User: The target is a transcriptional regulator, or possibly one domain of it.

Target sequence: MSVSAVDSRPEDRRPDVNRPMCPSRLVLEHVTSRWGVLVLAALLERSYRFSELRRQVGGVSEKMLAQTLQTLERDGFVHRDAKPVIPPRVDYSLTLLGREAAGQVWALARWTERSLDAVQSARETYDRRKAHEG

Starting nanobody, numbered sequentially along the chain: QVQLQESGGGLVQAGGSLRLSCAASGTDLSIWAMGWYRQAPGKQREWVAGISSGGRTDYADFVKGRFTISRDNAKNTVFLQMNSLKPEDTAVYYCNRRLSLFFGPLGPWGKGTQVTVSS

Predicted structure:
């Protein structure tokens, strides 16, 4: 028997998939966003200063990158290291949790490549069926 | 410290061939999808060809049948074989990494290699 018990109070909320403020849904949106994906992938390799990271994440505006980094920092995926030096320097890196999130994004990318033939085959079958439904 | 170095460009007559190379340092290309892009003067950079980490290829319509993308993971290098070159292929050519063929490019961008096709 386990010596410690998990807190068995009713989970903070009813099991209700329609909750408008589901925290896991918000986090999923952040890590799968266009810019979130690319920022996580870049930081998985190494830390960057803001200007370096903007160059790495092709096509992102300064505003969008700042917003993405702030969101990921708030979620606990990105660490912002503001060094007390002159001139000021801020480095961005992944936390341990951020590396786990980036790993899931990477796994998704690999899955899309493995699955392309099956998806294309399924689309062909669907398109042939719809063409006969005239 | 990720760097991509494009090479193999030059001046060639229409109908000729060139082979571009993209060598990487600071990253292992074997786990990345890769793309070739080009930018002509006054135009936006446009996608030309892509290759997945597993070797699946895809091409823009305007180069199908003429260009072939390939990779040599042991050399950490990606290639673009360009045959039947036309004056409209004149551009600076760049390579870049991608998470997969479904994702956009991830920098950094190199200096590119100039391809000039004379008529």
């Amino acid at each position: 028997m386990s010596v410690s018990a998990v807190d068995s109070r009713p989970e903070d909320r009813r099991p209700d998939v329609n909750r408008p403020m589901c925290p896991s849904r918000l986090v999923l949106e952040h890590v799968t966003s266009r810019w979130g994906v690319l920022v996580l992938a870049a930081l998985l390799e190494r830390s960057y200063r803001f200007s370096e990271l903007r160059r790495q994440v092709g096509g992102v505006s300064e505003k969008m990158l700042a917003q993405t980094l702030q969101t990921l920092e708030r979620d606990g995926f990105v660490h912002r290291d503001a060094k007390p030096v002159i001139p000021p320097r801020v480095d961005y890196s992944l936390t341990l949790l951020g590396r786990e999130a980036a790993g899931q994004v990477w796994a998704l990318a690999r899955w899309t490549e493995r699955s392309l033939d099956a998806v294309q085959s399924a689309r062909e079958t669907y398109d042939r069926r719809k063409a006969h439904e005239g | 410290q990720v760097q991509l170095q494009e090479s193999g460009g030059g001046l060639v007559q229409a109908g000729g061939s060139l082979r571009l190379s993209c060598a990487a340092s600071g990253t292992d290309l074997s786990i990345w999808a890769m793309g070739w892009y080009r930018q002509a003067p006054g135009k936006q950079r446009e996608w030309v060809a892509g290759i997945s980490s597993g070797g699946r290829t895809d091409y823009a319509d305007f180069v199908k049948g003429r260009f072939t993308i390939s990779r040599d993971n042991a050399k950490n290098t990606v290639f673009l074989q360009m045959n039947s070159l036309k004056p409209e292929d004149t551009a600076v050519y760049y390579c870049n990494r991608r998470l997969s063929l479904f994702f956009g490019p991830l920098g950094p961008w190199g200096k590119g290699t100039q391809v000039t096709v004379s008529s």

Expert: All structures and binding changes here come from a computational model judging predicted interfaces, not from measurement.

User: What does p.Ser52His + p.Gly104Ile do in the first round?

Expert: The pair is predicted to weaken binding. Binder Ser52, in CDR2, rests against target Glu113, while Gly104, in CDR3, grazes target Leu38. Both replacements add bulk, and isoleucine also restricts the backbone, which may disturb the loop. The variant has no reliable pose, so its contacts are unknown and the starting design remains the baseline.

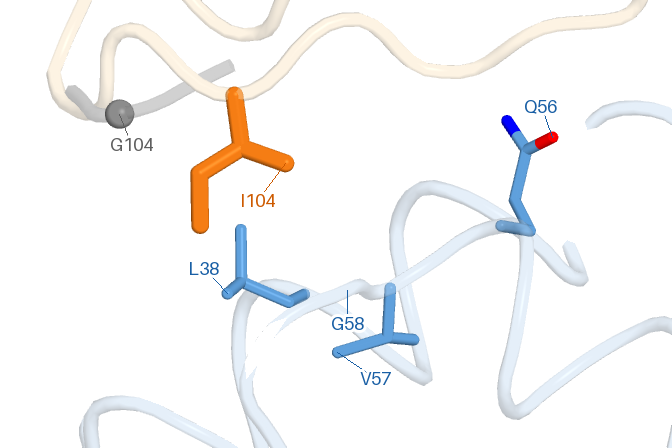
The p.Gly104Ile swap near target Leu38, Gln56, Val57 and Gly58, with the old side chain gray, the new one orange and target residues blue. Only one of the repeated predictions is pictured each time, with dashes for its possible hydrogen bonds; some don't hold up in repeat predictions, and the text doesn't count them.

User: How about p.Leu99Asp + p.Leu106Phe?

Expert: The calculation disfavors it. In the baseline's CDR3, Leu99 packs against target Ala41 and Trp106, and Leu106 against target Ala42 and Val57. Aspartate would bring a charge to a nonpolar patch, and phenylalanine may be too large for its spot. With no dependable pose, both explanations are inferences.

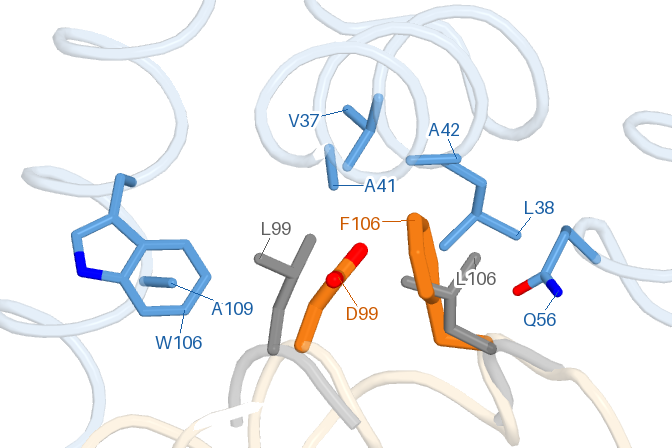
The p.Leu99Asp + p.Leu106Phe swaps overlaid on the baseline pose, near target Ala41, Ala42 and Trp106.

User: And p.Ser100Gly + p.Phe103Gln?

Expert: This comes out behind in the prediction, with no clear placement on the target. Binder Ser100 lies against target Ala109 and Glu113 and hydrogen-bonds to Thr112. Binder Phe103 covers target Val37 and Ala109. Glycine removes a side chain and glutamine makes a greasy one polar, so both probably give up useful packing.

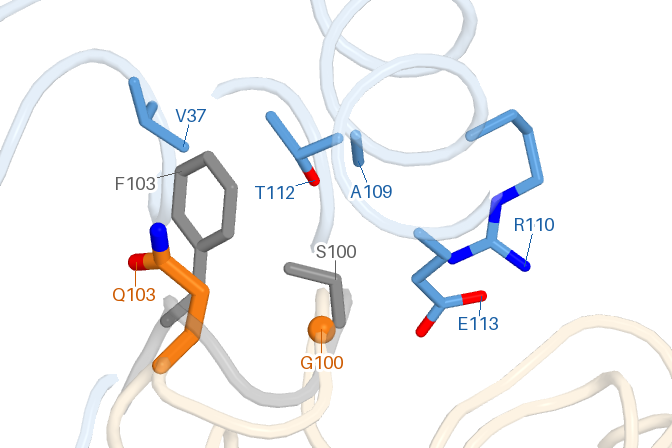
The p.Ser100Gly + p.Phe103Gln swaps overlaid on the baseline pose, near target Val37, Ala109, Thr112 and Glu113.

User: What happens in CDR1 with p.Thr27Ser + p.Ile31Tyr?

Expert: The combination is computed to be unfavorable. Binder Thr27 hydrogen-bonds to target Glu45, and Ile31 leans on target Trp106. Serine keeps a hydroxyl, so the larger change is tyrosine, whose ring may fit poorly where isoleucine sits. No trustworthy pose emerges to check that.

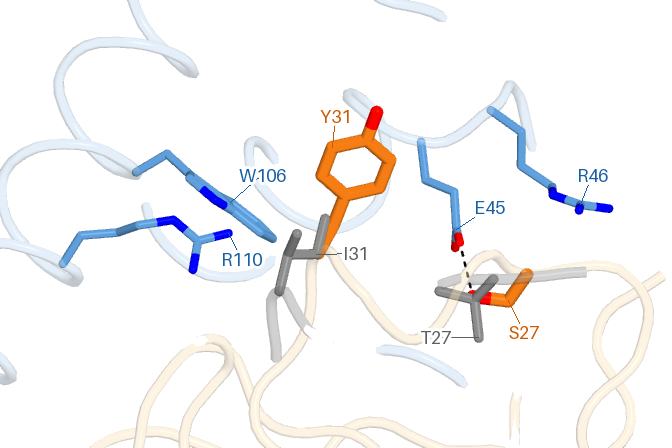
The p.Thr27Ser + p.Ile31Tyr swaps near target Glu45, Arg46, Trp106 and Arg110.

User: Next is p.Ile31Thr + p.Phe102Arg.

Expert: These swaps are predicted to destabilize the complex, and the binding geometry is unresolved. Threonine offers target Trp106 less nonpolar surface than isoleucine does. In CDR3, arginine puts a flexible, charged chain where Phe102 packs on target Thr112 and Leu116. Either could plausibly erode hydrophobic contact.

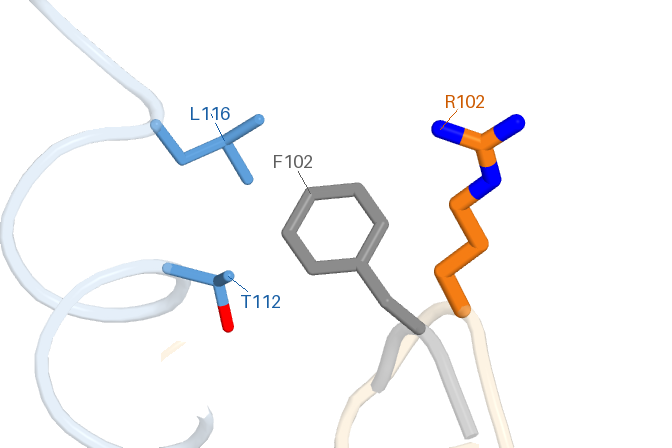
The p.Phe102Arg swap overlaid on the baseline pose, beside target Thr112 and Leu116.

User: What about p.Leu101Asp + p.Gly107Asp in CDR3?

Expert: The prediction puts it behind the baseline and finds no convincing pose. Binder Leu101 only brushes target Glu113, but an aspartate there could be repelled by it. Binder Gly107 forms a backbone-to-backbone hydrogen bond with target Gln56, and adding a side chain may hinder that close approach.

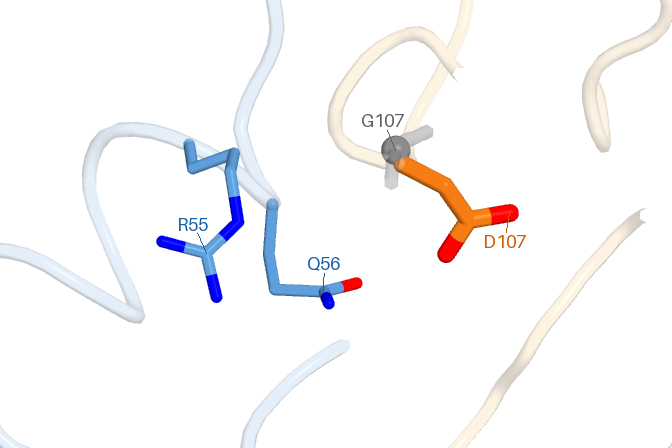
The p.Gly107Asp swap overlaid on the baseline pose, beside target Arg55 and Gln56.

User: How does p.Phe102Trp + p.Gly107Tyr fare?

Expert: It is disfavored by the calculation, again without a reliable pose. Tryptophan preserves the aromatic character facing target Leu116. Tyrosine is the more drastic change, replacing the glycine that pairs with target Gln56. That position may need glycine's compactness or backbone freedom, though this round cannot separate the swaps.

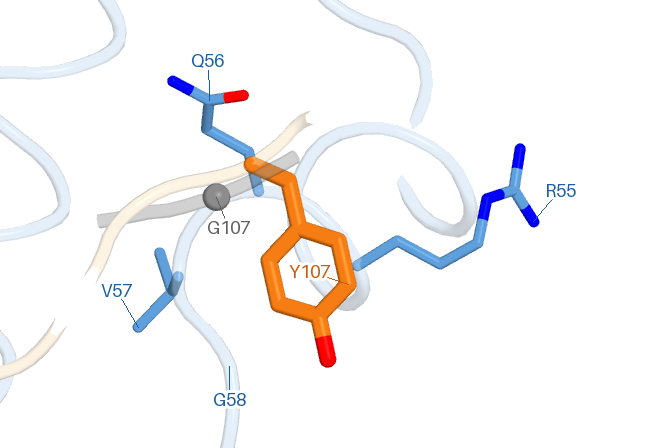
The p.Gly107Tyr swap near target Arg55, Gln56, Val57 and Gly58.

User: And p.Ser52Asn + p.Ser100Tyr?

Expert: Weaker binding is predicted. Both binder serines sit against target Glu113, and Ser100 also touches Ala109 and Thr112 on the same helix. There may be too little room for larger residues, particularly a tyrosine ring, but the variant's placement is too uncertain to show a clash.

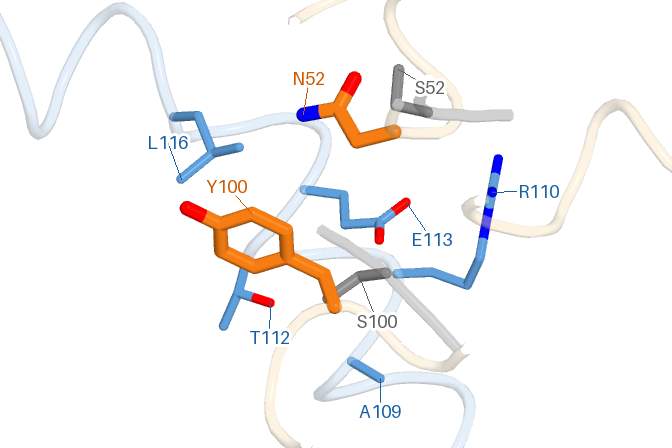
The p.Ser52Asn + p.Ser100Tyr swaps near target Ala109, Thr112 and Glu113.

User: What does p.Leu106Arg + p.Pro108Glu do?

Expert: The calculation finds it unfavorable and settles on no firm pose. Arginine would bring a charge to the nonpolar spot that binder Leu106 occupies by target Ala42 and Val57. Glutamate replaces the CDR3 proline resting on target Gln56, adding a charge not far from target Glu52. Either could be responsible.

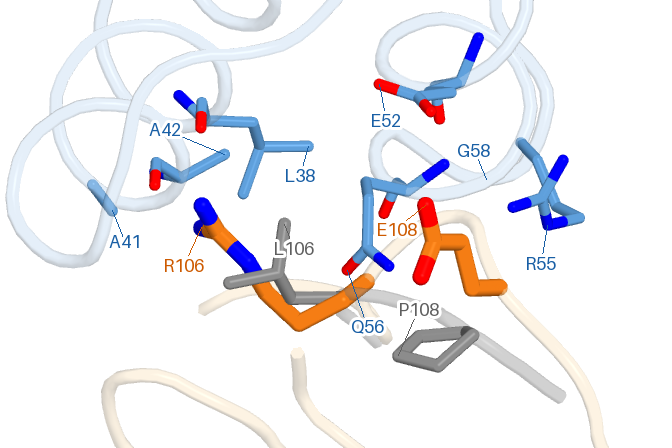
The p.Leu106Arg + p.Pro108Glu swaps overlaid on the baseline pose, near target Ala42, Glu52, Arg55 and Gln56.

User: How about p.Ser100Thr + p.Phe102Trp?

Expert: This pair comes out behind, so the starting design is still the baseline. Both swaps are conservative, enlarging neighboring binder residues that face the target helix around Thr112. No credible pose results, and the old contacts do not explain the setback.

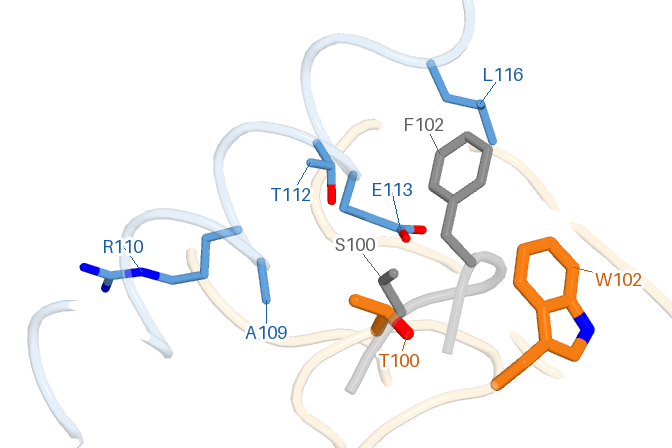
The p.Ser100Thr + p.Phe102Trp swaps near target Ala109, Thr112, Glu113 and Leu116.

User: And p.Arg56Ser + p.Phe102Leu?

Expert: The complex is predicted to be destabilized. Binder Arg56, in CDR2, forms a salt bridge with target Asp117 and packs on Leu116, and serine has neither the charge nor the reach for that. Leucine also shrinks the binder's other contact with Leu116. These losses are inferred, since the new pose is uncertain.

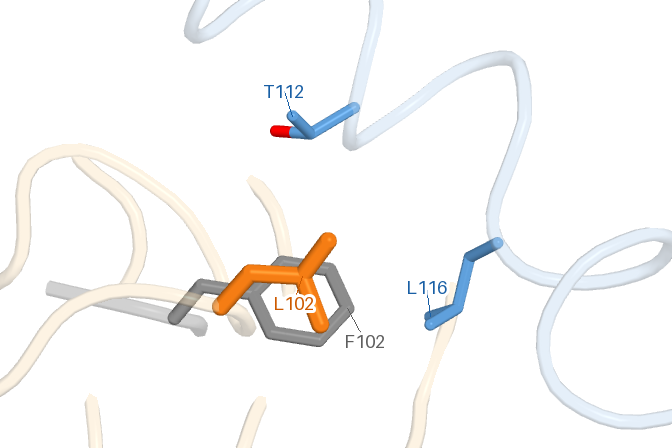
The p.Phe102Leu swap beside target Thr112 and Leu116.

User: What about p.Ile31Trp + p.Trp32Lys?

Expert: It is computed to be unfavorable, with no well-defined pose. Binder Ile31 and Trp32 both pack against target Trp106, and Trp32 also covers target Glu45. Lysine could in principle pair with that glutamate, but it sacrifices a broad ring that a tryptophan one position earlier may not replace.

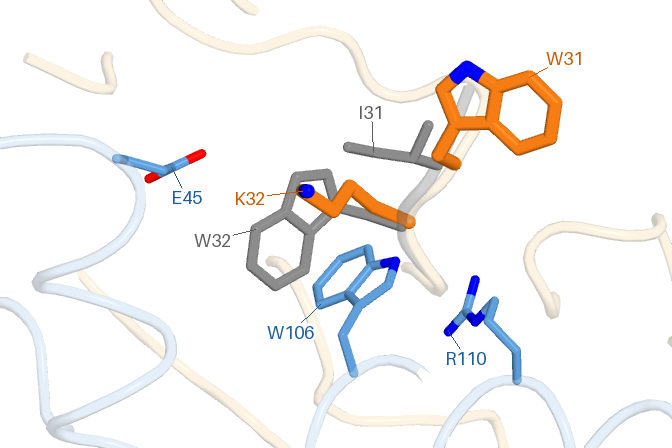
The p.Ile31Trp + p.Trp32Lys swaps overlaid on the baseline pose, near target Glu45, Trp106 and Arg110.

User: Next is p.Phe102Trp + p.Pro105Leu.

Expert: This pair is predicted to strengthen binding and becomes the baseline. Binder Trp102 keeps the packing on target Leu116 but loses that on Thr112. Leu105, like the proline before it, only skims target Leu38 and Gly58.

Elsewhere, CDR1 gains contacts: the Asp28 backbone hydrogen-bonds to target Glu45, Ile31 packs on that same glutamate, and Trp32 reaches target Ala41. Meanwhile, binder Ser53 and Ser100 lose their hydrogen bonds to target Glu113 and Thr112 respectively, and binder Leu106 leaves target Val57.

Trp102 also appears in two disfavored pairs, so its context seems to matter. Removing the proline may let CDR3 settle differently, but neither swap is tested alone.

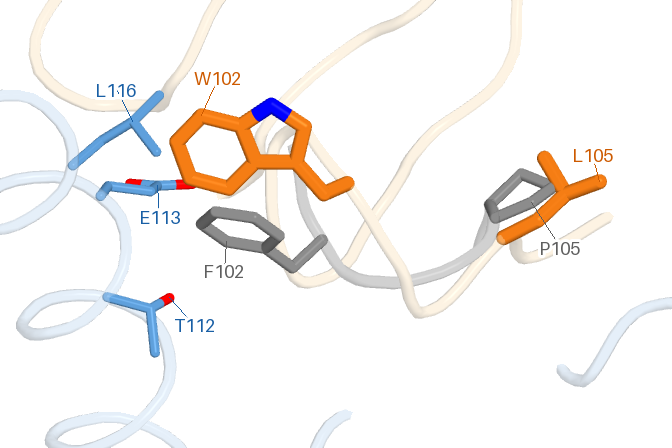
The p.Phe102Trp + p.Pro105Leu swaps, with target Thr112, Glu113 and Leu116.

User: What does p.Gly54Ser + p.Ser100Thr do?

Expert: The calculation favors it, and both swaps join the baseline. Binder position 54, in CDR2, has no steady target contact before or after. Ser100, which by now hydrogen-bonds to target Glu113, gives way to a threonine that packs on target Ala109 and Glu113. Binder Leu99 picks up target Leu38 as binder Leu106 lets go of it, and Leu105 gains a backbone-to-backbone hydrogen bond with target Gly58.

Threonine's extra methyl may suit this helix face. However, Thr100 with Trp102 comes out behind on the starting design, so the benefit may depend on Leu105 or Ser54.

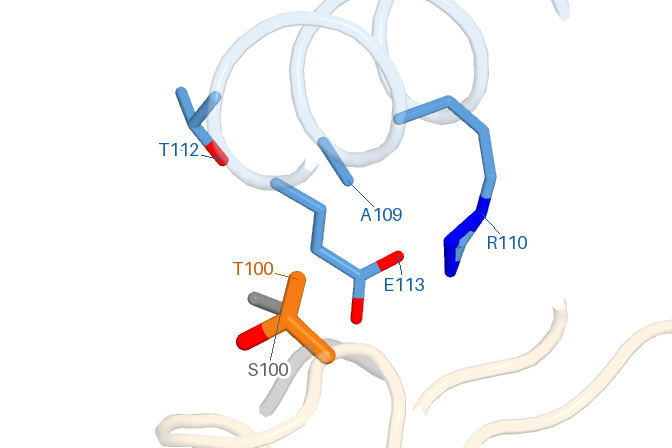
The p.Ser100Thr swap near target Ala109, Arg110, Thr112 and Glu113.

User: And p.Asp58Asn + p.Pro108Gln?

Expert: This comes out ahead in the prediction and is carried forward. Binder position 58, in CDR2, makes no lasting target contact either way. Where Pro108 rests on target Gln56, Gln108 packs on target Arg55 and hydrogen-bonds to it, including backbone to backbone. Binder Arg97 gains a hydrogen bond to target Tyr48, while the Gly26 backbone loses one to target Arg46.

Unlike proline, glutamine has a backbone NH to donate, plus a neutral polar side chain, which plausibly helps here. The earlier glutamate has that NH too, but it carries a charge and is paired with Arg106. A contribution from Asn58 cannot be excluded.

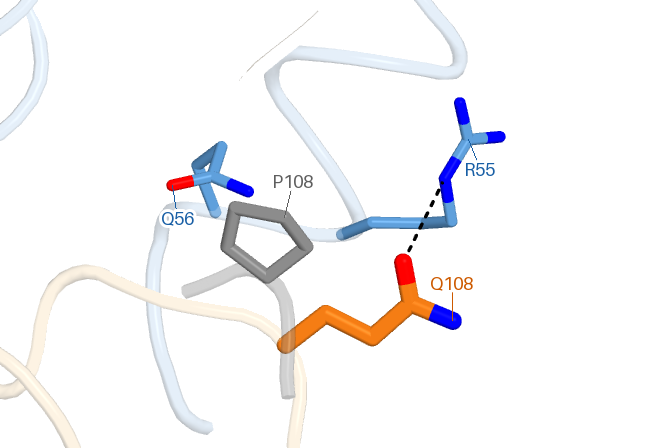
The p.Pro108Gln swap beside target Arg55 and Gln56.

User: Which design is best overall, and what does this target want from a binder?

Expert: The best is this last baseline, carrying p.Gly54Ser + p.Asp58Asn + p.Ser100Thr + p.Phe102Trp + p.Pro105Leu + p.Pro108Gln. It comes out far ahead of the start in the prediction, with moderate confidence in its interface.

Final sequence: QVQLQESGGGLVQAGGSLRLSCAASGTDLSIWAMGWYRQAPGKQREWVAGISSSGRTNYADFVKGRFTISRDNAKNTVFLQMNSLKPEDTAVYYCNRRLTLWFGLLGQWGKGTQVTVSS

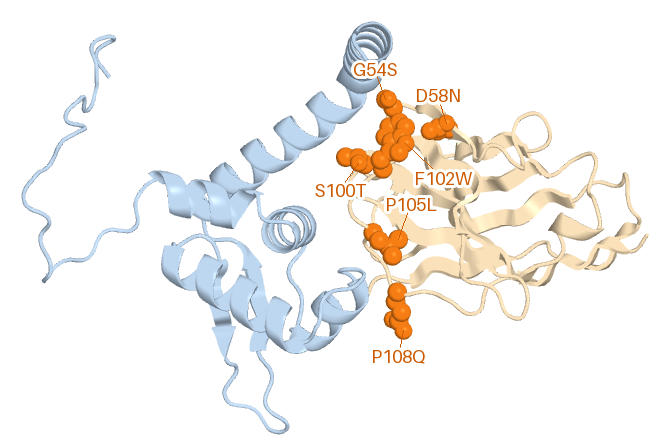
The whole final complex, with the target pale blue, the binder pale orange and side chains that differ from the start as orange spheres.

The predictions favor a largely hydrophobic CDR3 against the target's helices. Binder Leu99 meets target Leu38, Trp106 and Ala109; Phe103 covers target Arg34, Val37 and Leu38; and Leu106 sits on target Leu38 and Val57. A small residue at binder position 100 and an aromatic at 102 suit the stretch from target Ala109 to Leu116, with threonine and tryptophan favored in designs that carry Leu105.

Binder Leu105, Gly107 and Gln108 pair their backbones with target Gly58, Gln56 and Arg55, respectively, arguing for glycine at 107 and a neutral, polar residue at 108. In CDR1, Ile31 and Trp32 supply packing on target Trp106 and Glu45, while Thr27 and Asp28 hydrogen-bond to that glutamate. Binder Arg97 and Arg56 provide positive partners for target Glu45 and Asp117.

The predictions argue against putting charged or polar residues in place of the hydrophobic anchors, adding bulk at binder positions 52, 104 or 107, placing a ring at 100, or removing Arg56. Because every swap comes paired with another, these are tendencies, and a swap disfavored in one combination can be favored in another.